# Designing a minibinder for a bacterial four-helix bundle protein

Target, a bacterial four-helix bundle protein: MSVDKKVFDIRARTFLFSVRIIKLVDKLPRSISSRAIASQIVRSGTSVGANVEEAQNSSSKKEFIRGLTIALKESRETEYWLKLIAGVGLVPKGRLKSLLEENKELIRILTTIVKNAKKN

Starting binder: DSDKEEKISKKMVKAADKFEEFIEKFFKAMANGNVNIEELREIFNKLFRAFGKILKIIASGNGDSEDSIETMKAGIEIIEKLIEKIEEILEENQ

Backbone model:
Amino acid sequence: MSVDKKVFDIRARTFLFSVRIIKLVDKLPRSISSRAIASQIVRSGTSVGANVEEAQNSSSKKEFIRGLTIALKESRETEYWLKLIAGVGLVPKGRLKSLLEENKELIRILTTIVKNAKKN
Amino acid sequence: DSDKEEKISKKMVKAADKFEEFIEKFFKAMANGNVNIEELREIFNKLFRAFGKILKIIASGNGDSEDSIETMKAGIEIIEKLIEKIEEILEENQ
Repeated sequence: MSVDKKVFDIRARTFLFSVRIIKLVDKLPRSISSRAIASQIVRSGTSVGANVEEAQNSSSKKEFIRGLTIALKESRETEYWLKLIAGVGLVPKGRLKSLLEENKELIRILTTIVKNAKKN
Repeated sequence: DSDKEEKISKKMVKAADKFEEFIEKFFKAMANGNVNIEELREIFNKLFRAFGKILKIIASGNGDSEDSIETMKAGIEIIEKLIEKIEEILEENQ
């Protein structure tokens, strides 16, 4: 019944991560391909936090696991888009380092939460 | 959309900046034992619920409608008010 620091951390981190994604897409070039990538990463990046919050509202363990599994899938898709942005050179690679590190940490945290929830 | 109206993305960035500054203050207050975390639990739940609503609208691709923009603006205002309320509680406990 306490505010779990891990739960507080994931909720805060996924919101802030979404804002970082929004800031990133504002810096992408205006080419058709860049705007298509921007649309995809905004959707996938904001979906992470949206599904984390939806899972907090779940009424069953199965529903909770399903919601976080979706968040995990979206976080992996977001990592793919970030790596593509870096690989194509749409922004300087150093600009993406901290965002990629945070994405990796979110994947790790979500994986652990899902794994633990399945055990119980 | 008029040039007079602040874009929703800009409002989101401003709210996120306020939230980041607040987090540093909050964890410092927790470390000093100046915070009853249970007192704040419901306020944090409201705060995070507002985050989730905004993110869900953006993720669904429905963020362009006038109704969705107004909903997101209202949610951002709620977030800012809740942060301010928590900061007031933290000041009272010093």

All structures and binding effects described here are inferred by computation, not observed in experiments.

## Around target F8 and F15

Do the binder mutations A16Q, F48L, F51D and G52K make the predicted association less stable? Yes, far less. In the template, the best design so far, A16 rests against target V19, F48 against target F8, R11 and A12, and F51 against target F15. The variant has no reliable placement, perhaps because polar and charged groups suit this largely hydrophobic surface poorly.

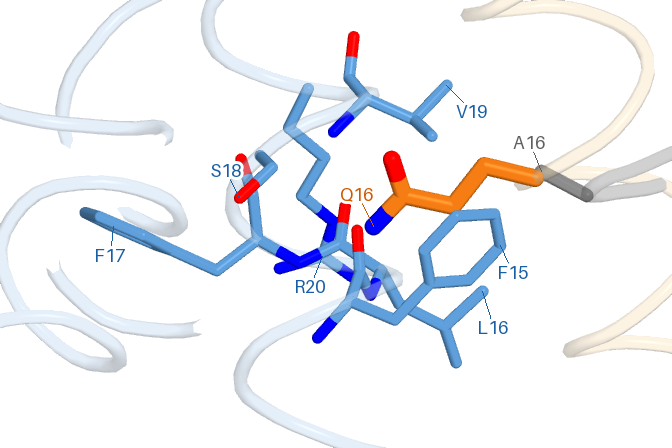
Binder A16Q overlaid on the template's pose near target F15, L16 and V19, with the old side chain gray, the new one orange and target residues blue. Dashes in these pictures mark polar contacts in a single prediction; the discussion ignores those that don't recur across predictions.

Does the S9V and F48Y variant retain less predicted affinity than the template? Yes, much less. Binder Y48 keeps the phenylalanine's partners and adds target F15 and E53, while V9 makes no lasting contact. Elsewhere, binder M12, F19 and F27 lose hold of target F15, A12 and K5, respectively, although F19 gains F15. The added hydroxyl may disturb neighboring packing.

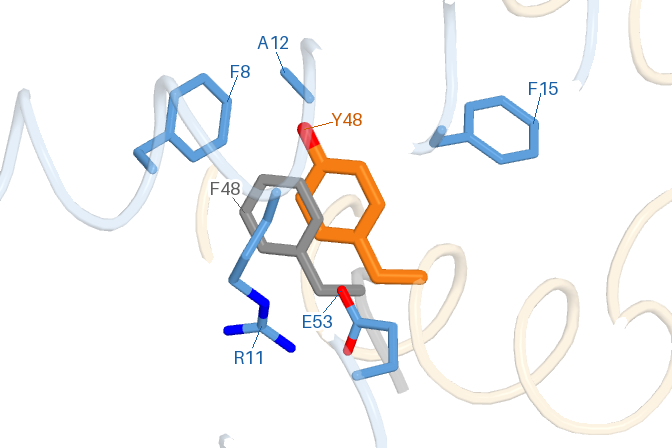
Binder F48Y beside target F8, R11, A12, F15 and E53.

Would you expect E20N, E38F, F48I and R49S to lose or gain affinity? They are predicted to lose a great deal, and the binding geometry becomes uncertain. Binder E38 and R49 only graze the target in the template, so the likelier causes are shortening E20, which lies against target L16, and replacing the flat F48 ring with a branched chain.

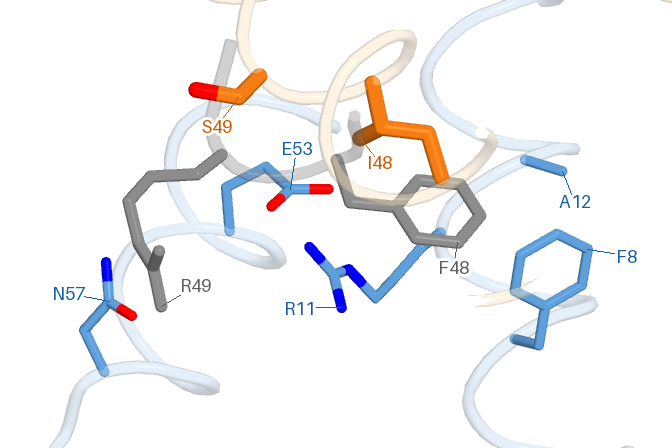
Binder F48I and R49S near target F8, R11, A12, E53 and N57.

Are A16T, F44L and R49A harmful or helpful to the modelled complex? Harmful. Binder T16 still meets target V19, L44 still meets target F8, and position 49 remains marginal. However, threonine brings a hydroxyl to a nonpolar contact, leucine gives up ring-to-ring packing, and binder E38 now approaches the like-charged target D4. Any of these could contribute.

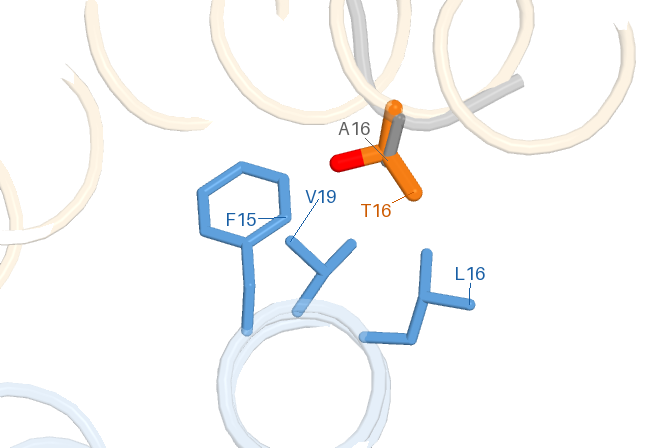
Binder A16T beside target F15, L16 and V19.

Do I37L and F48A make the predicted association less stable? Yes. The binder shifts, and A48 touches target F15 and E53 in place of F8, R11 and A12, while position 37 loses its faint contact with target V3. Binder E20 gains a salt bridge to target K23, but this apparently cannot make up for the missing ring and rearranged packing.

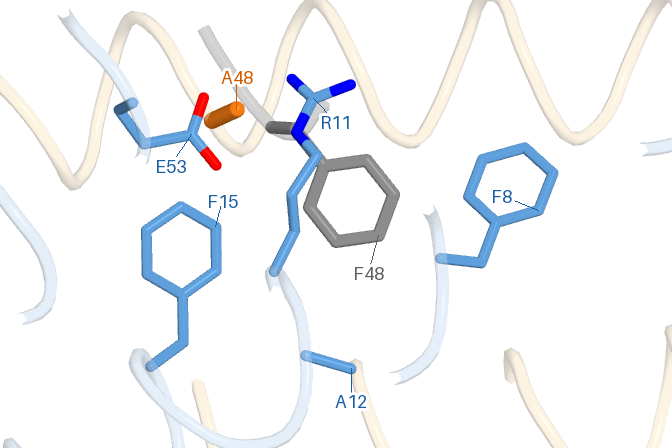
Binder F48A near target F8, R11, A12, F15 and E53.

Does the S9R, F19Y, F51Y and L55W variant retain less computed affinity? Yes, far less. Binder R9 forms a salt bridge with target D26, both tyrosines touch target F15, and W55 extends to target V19 and I22. Yet binder M12 leaves F15, and binder A59 loses its backbone hydrogen bond to target T46. The bulkier side chains may prevent a close fit.

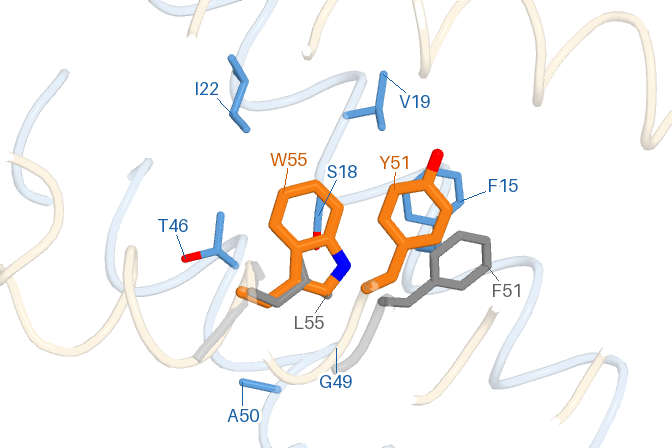
Binder L55W and F51Y among target F15, S18, V19, I22, T46 and A50.

## Around target T46 and E54

Do D17Q and A59S lose or gain predicted affinity? They gain it, and this variant becomes the template. Binder S59 keeps alanine's backbone hydrogen bond to target T46 and its packing against T46 and S47. Binder Q17 gives up the salt bridge to target K23, and binder N45 loses its hydrogen bond to target R11. The contacts do not explain the improvement.

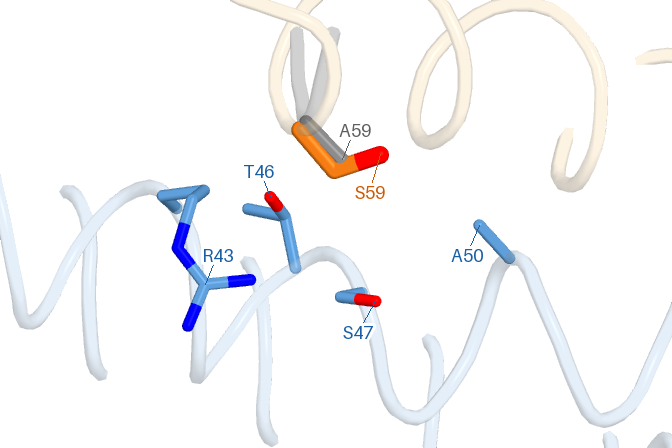
Binder A59S beside target R43, T46, S47 and A50.

Are R41A, N45S and K56R harmful or helpful? They are predicted to be roughly neutral, so the template stays. Binder R56 preserves lysine's salt bridge to target E54, and its broader guanidinium-tipped side chain also lies against target A50 and hydrogen-bonds to N51. Binder positions 41 and 45 have no persistent contact before or after.

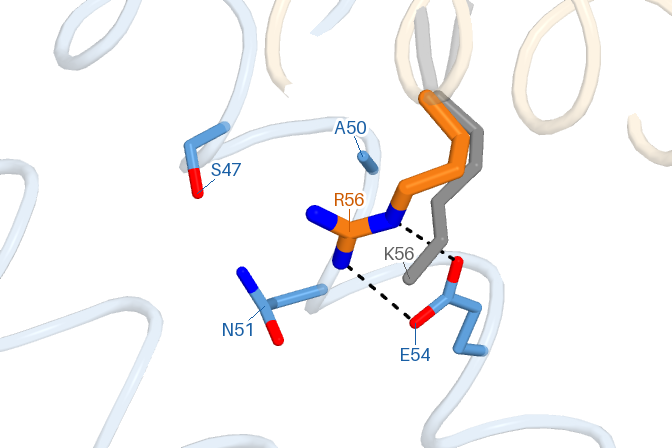
Binder K56R near target S47, A50, N51 and E54.

Do M30L, I43L and K56R make the predicted association less stable? No, it becomes more stable, and all three mutations enter the template. Binder R56 again engages target A50, N51 and E54, while neither leucine touches the target consistently. Since the same arginine contacts brought no net gain in the previous variant, the credit belongs to the combination.

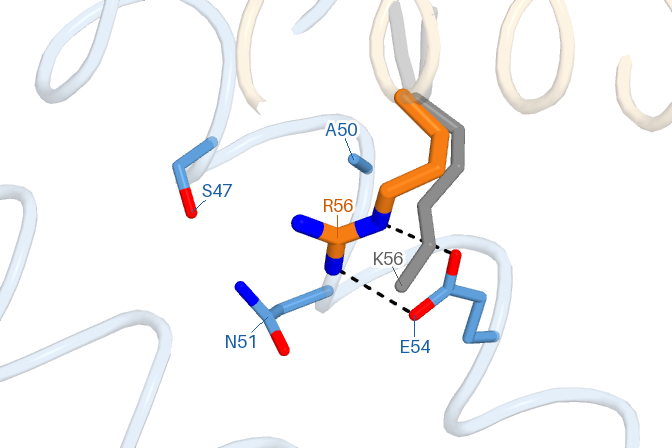
Binder K56R with target A50, N51 and E54.

Does the R49K, R56K and S59M variant retain less predicted affinity? Yes, much less. Binder K56 only brushes target A50 and E54, losing the salt bridge and the hydrogen bond to N51, and K49 has no stable partner. Binder M59 keeps the backbone bond to target T46 but no longer packs against it. Lysine served in earlier templates, which suggests that methionine's bulk is part of the problem.

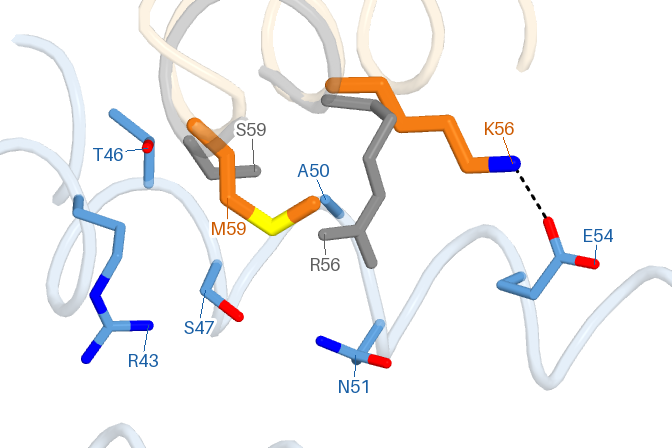
Binder S59M and R56K near target T46, S47, A50, N51 and E54.

## The surface from target F8 to T46

Is affinity expected to fall or rise with F19V and F48K? It is predicted to fall sharply, with no dependable docking position. In the template, binder F19 covers target A12 and L16, and F48 meets target F8, R11, A12 and E53. Both rings are removed, and lysine may bring an unfavorable positive charge close to R11.

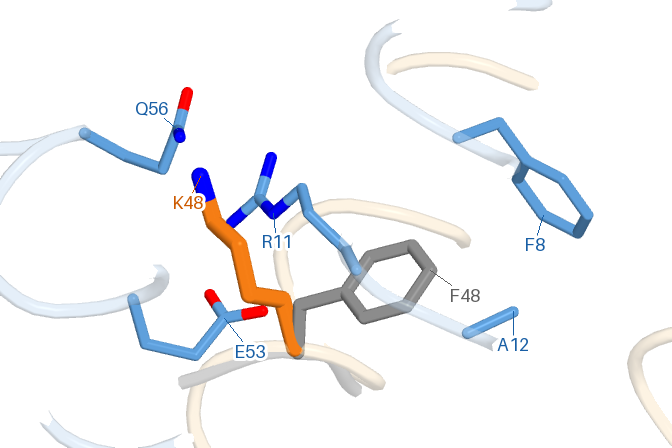
Binder F48K overlaid on the template's pose near target F8, R11, A12 and E53.

Are I23L and I58L harmful or helpful to the modelled complex? Neither, and the template is kept. Binder L23 settles against target F8, which isoleucine only skimmed, and L58 stays on target T46. Both mutations preserve size and hydrophobicity, which probably explains the tolerance.

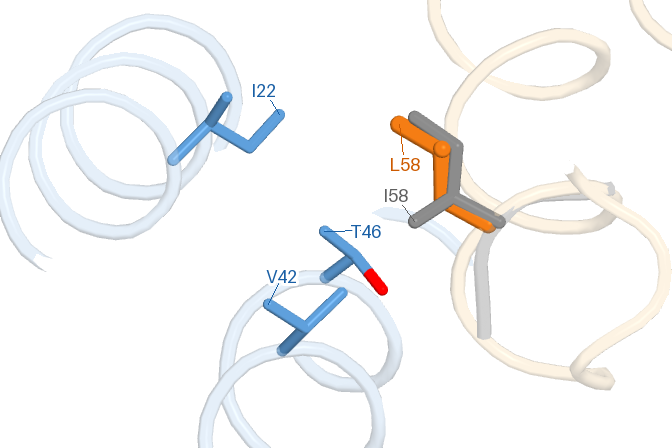
Binder I58L beside target I22, V42 and T46.

Do I37K, R41H, F48V and F51V make the predicted association less stable? Yes, by a wide margin, leaving no trustworthy pose. In the template, binder I37 has no regular partner and R41 touches target M1. The likelier damage comes from the valines, which are much smaller than the rings that covered target F8 and F15.

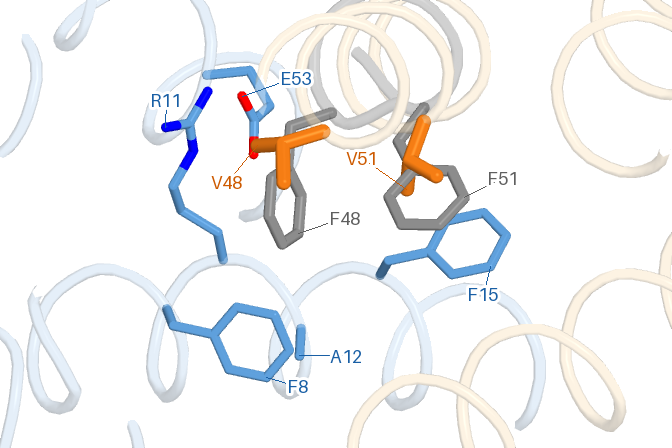
Binder F48V and F51V overlaid on the template's pose near target F8, R11, A12 and F15.

Does the R41L, F51L and I58Y variant retain less computed affinity? Yes, it retains less. Binder L41 loses target M1, L51 remains on target F15, and Y58 reaches target I22 as well as T46. Binder F19 also picks up F15. The contacts offer no clear cause, though leucine may cover F15 less well than a ring does.

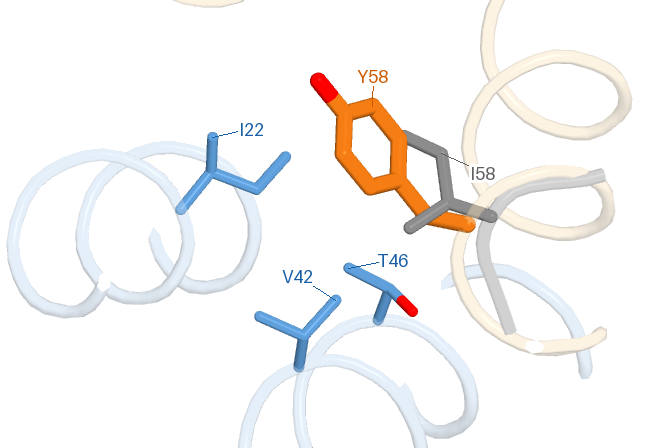
Binder I58Y beside target I22, V42 and T46.

Do F19L, R49Q, F51Q and L55T lose or gain predicted affinity? They lose heavily, and the binder cannot be placed with confidence. In the template, binder L55 nestles among target F15, S18, T46, G49 and A50, and F51 also meets F15. Polar replacements at both positions, together with the smaller L19, probably undermine this hydrophobic core.

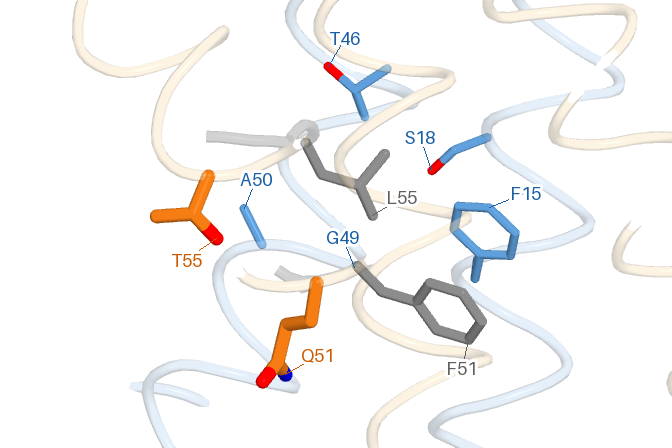
Binder L55T and F51Q overlaid on the template's pose near target F15, S18, T46, G49 and A50.

## The edges of the interface

Are S9I, A31D, S59A and N62R harmful or helpful? They are predicted to help, and all are kept. Binder D31 forms a salt bridge with target K5, where alanine made no sustained contact. Binder I9 trades a hydrogen bond to target D26 for a light touch on I22, A59 keeps serine's contacts, and R62 has no regular partner. Binder A16 also gains target F15, and binder N45 regains its hydrogen bond to target R11. The new charge pair is a plausible contributor, but no variant isolates it.

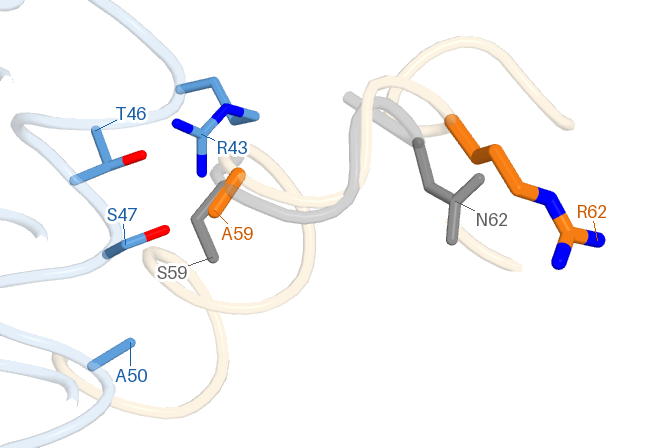
Binder S59A and N62R near target R43, T46, S47 and A50.

That variant is the best overall, with far better predicted binding than the start and a confidently modelled interface. It carries S9I, D17Q, M30L, A31D, I43L, K56R and N62R, with position 59 back to alanine.

Final binder: DSDKEEKIIKKMVKAAQKFEEFIEKFFKALDNGNVNIEELRELFNKLFRAFGKILRIIASGRGDSEDSIETMKAGIEIIEKLIEKIEEILEENQ

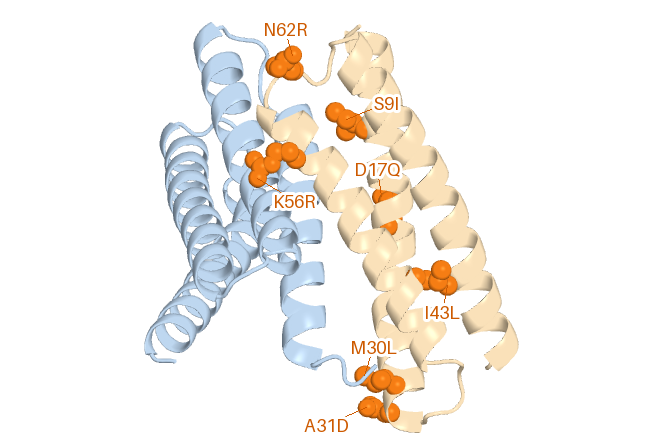
The final complex, with the target pale blue, the binder pale orange and side chains that differ from the start as orange spheres.

## What this target wants

The predictions favor hydrophobic cover over target F8, A12, F15, L16 and V19. Binder F48 and F51 appear central, since every variant replacing either fares worse, although always alongside other mutations. Binder F19, F26, F27 and F44 complete the aromatic surface, with a small alanine at 16.

Around target T46, the models favor leucine at binder position 55, isoleucine or leucine at 58, and alanine or serine at 59, where the backbone hydrogen-bonds to the target. At the edges, the best design pairs binder D31 with target K5, binder N45 with target R11, and binder R56 with target N51 and E54. The starting salt bridge to target K23 appears dispensable.

The predictions argue against shrinking the core rings, putting polar or charged groups in their place, and adding bulk at binder positions 55, 58 or 59. A side chain that touches more of the target does not necessarily improve the predicted fit.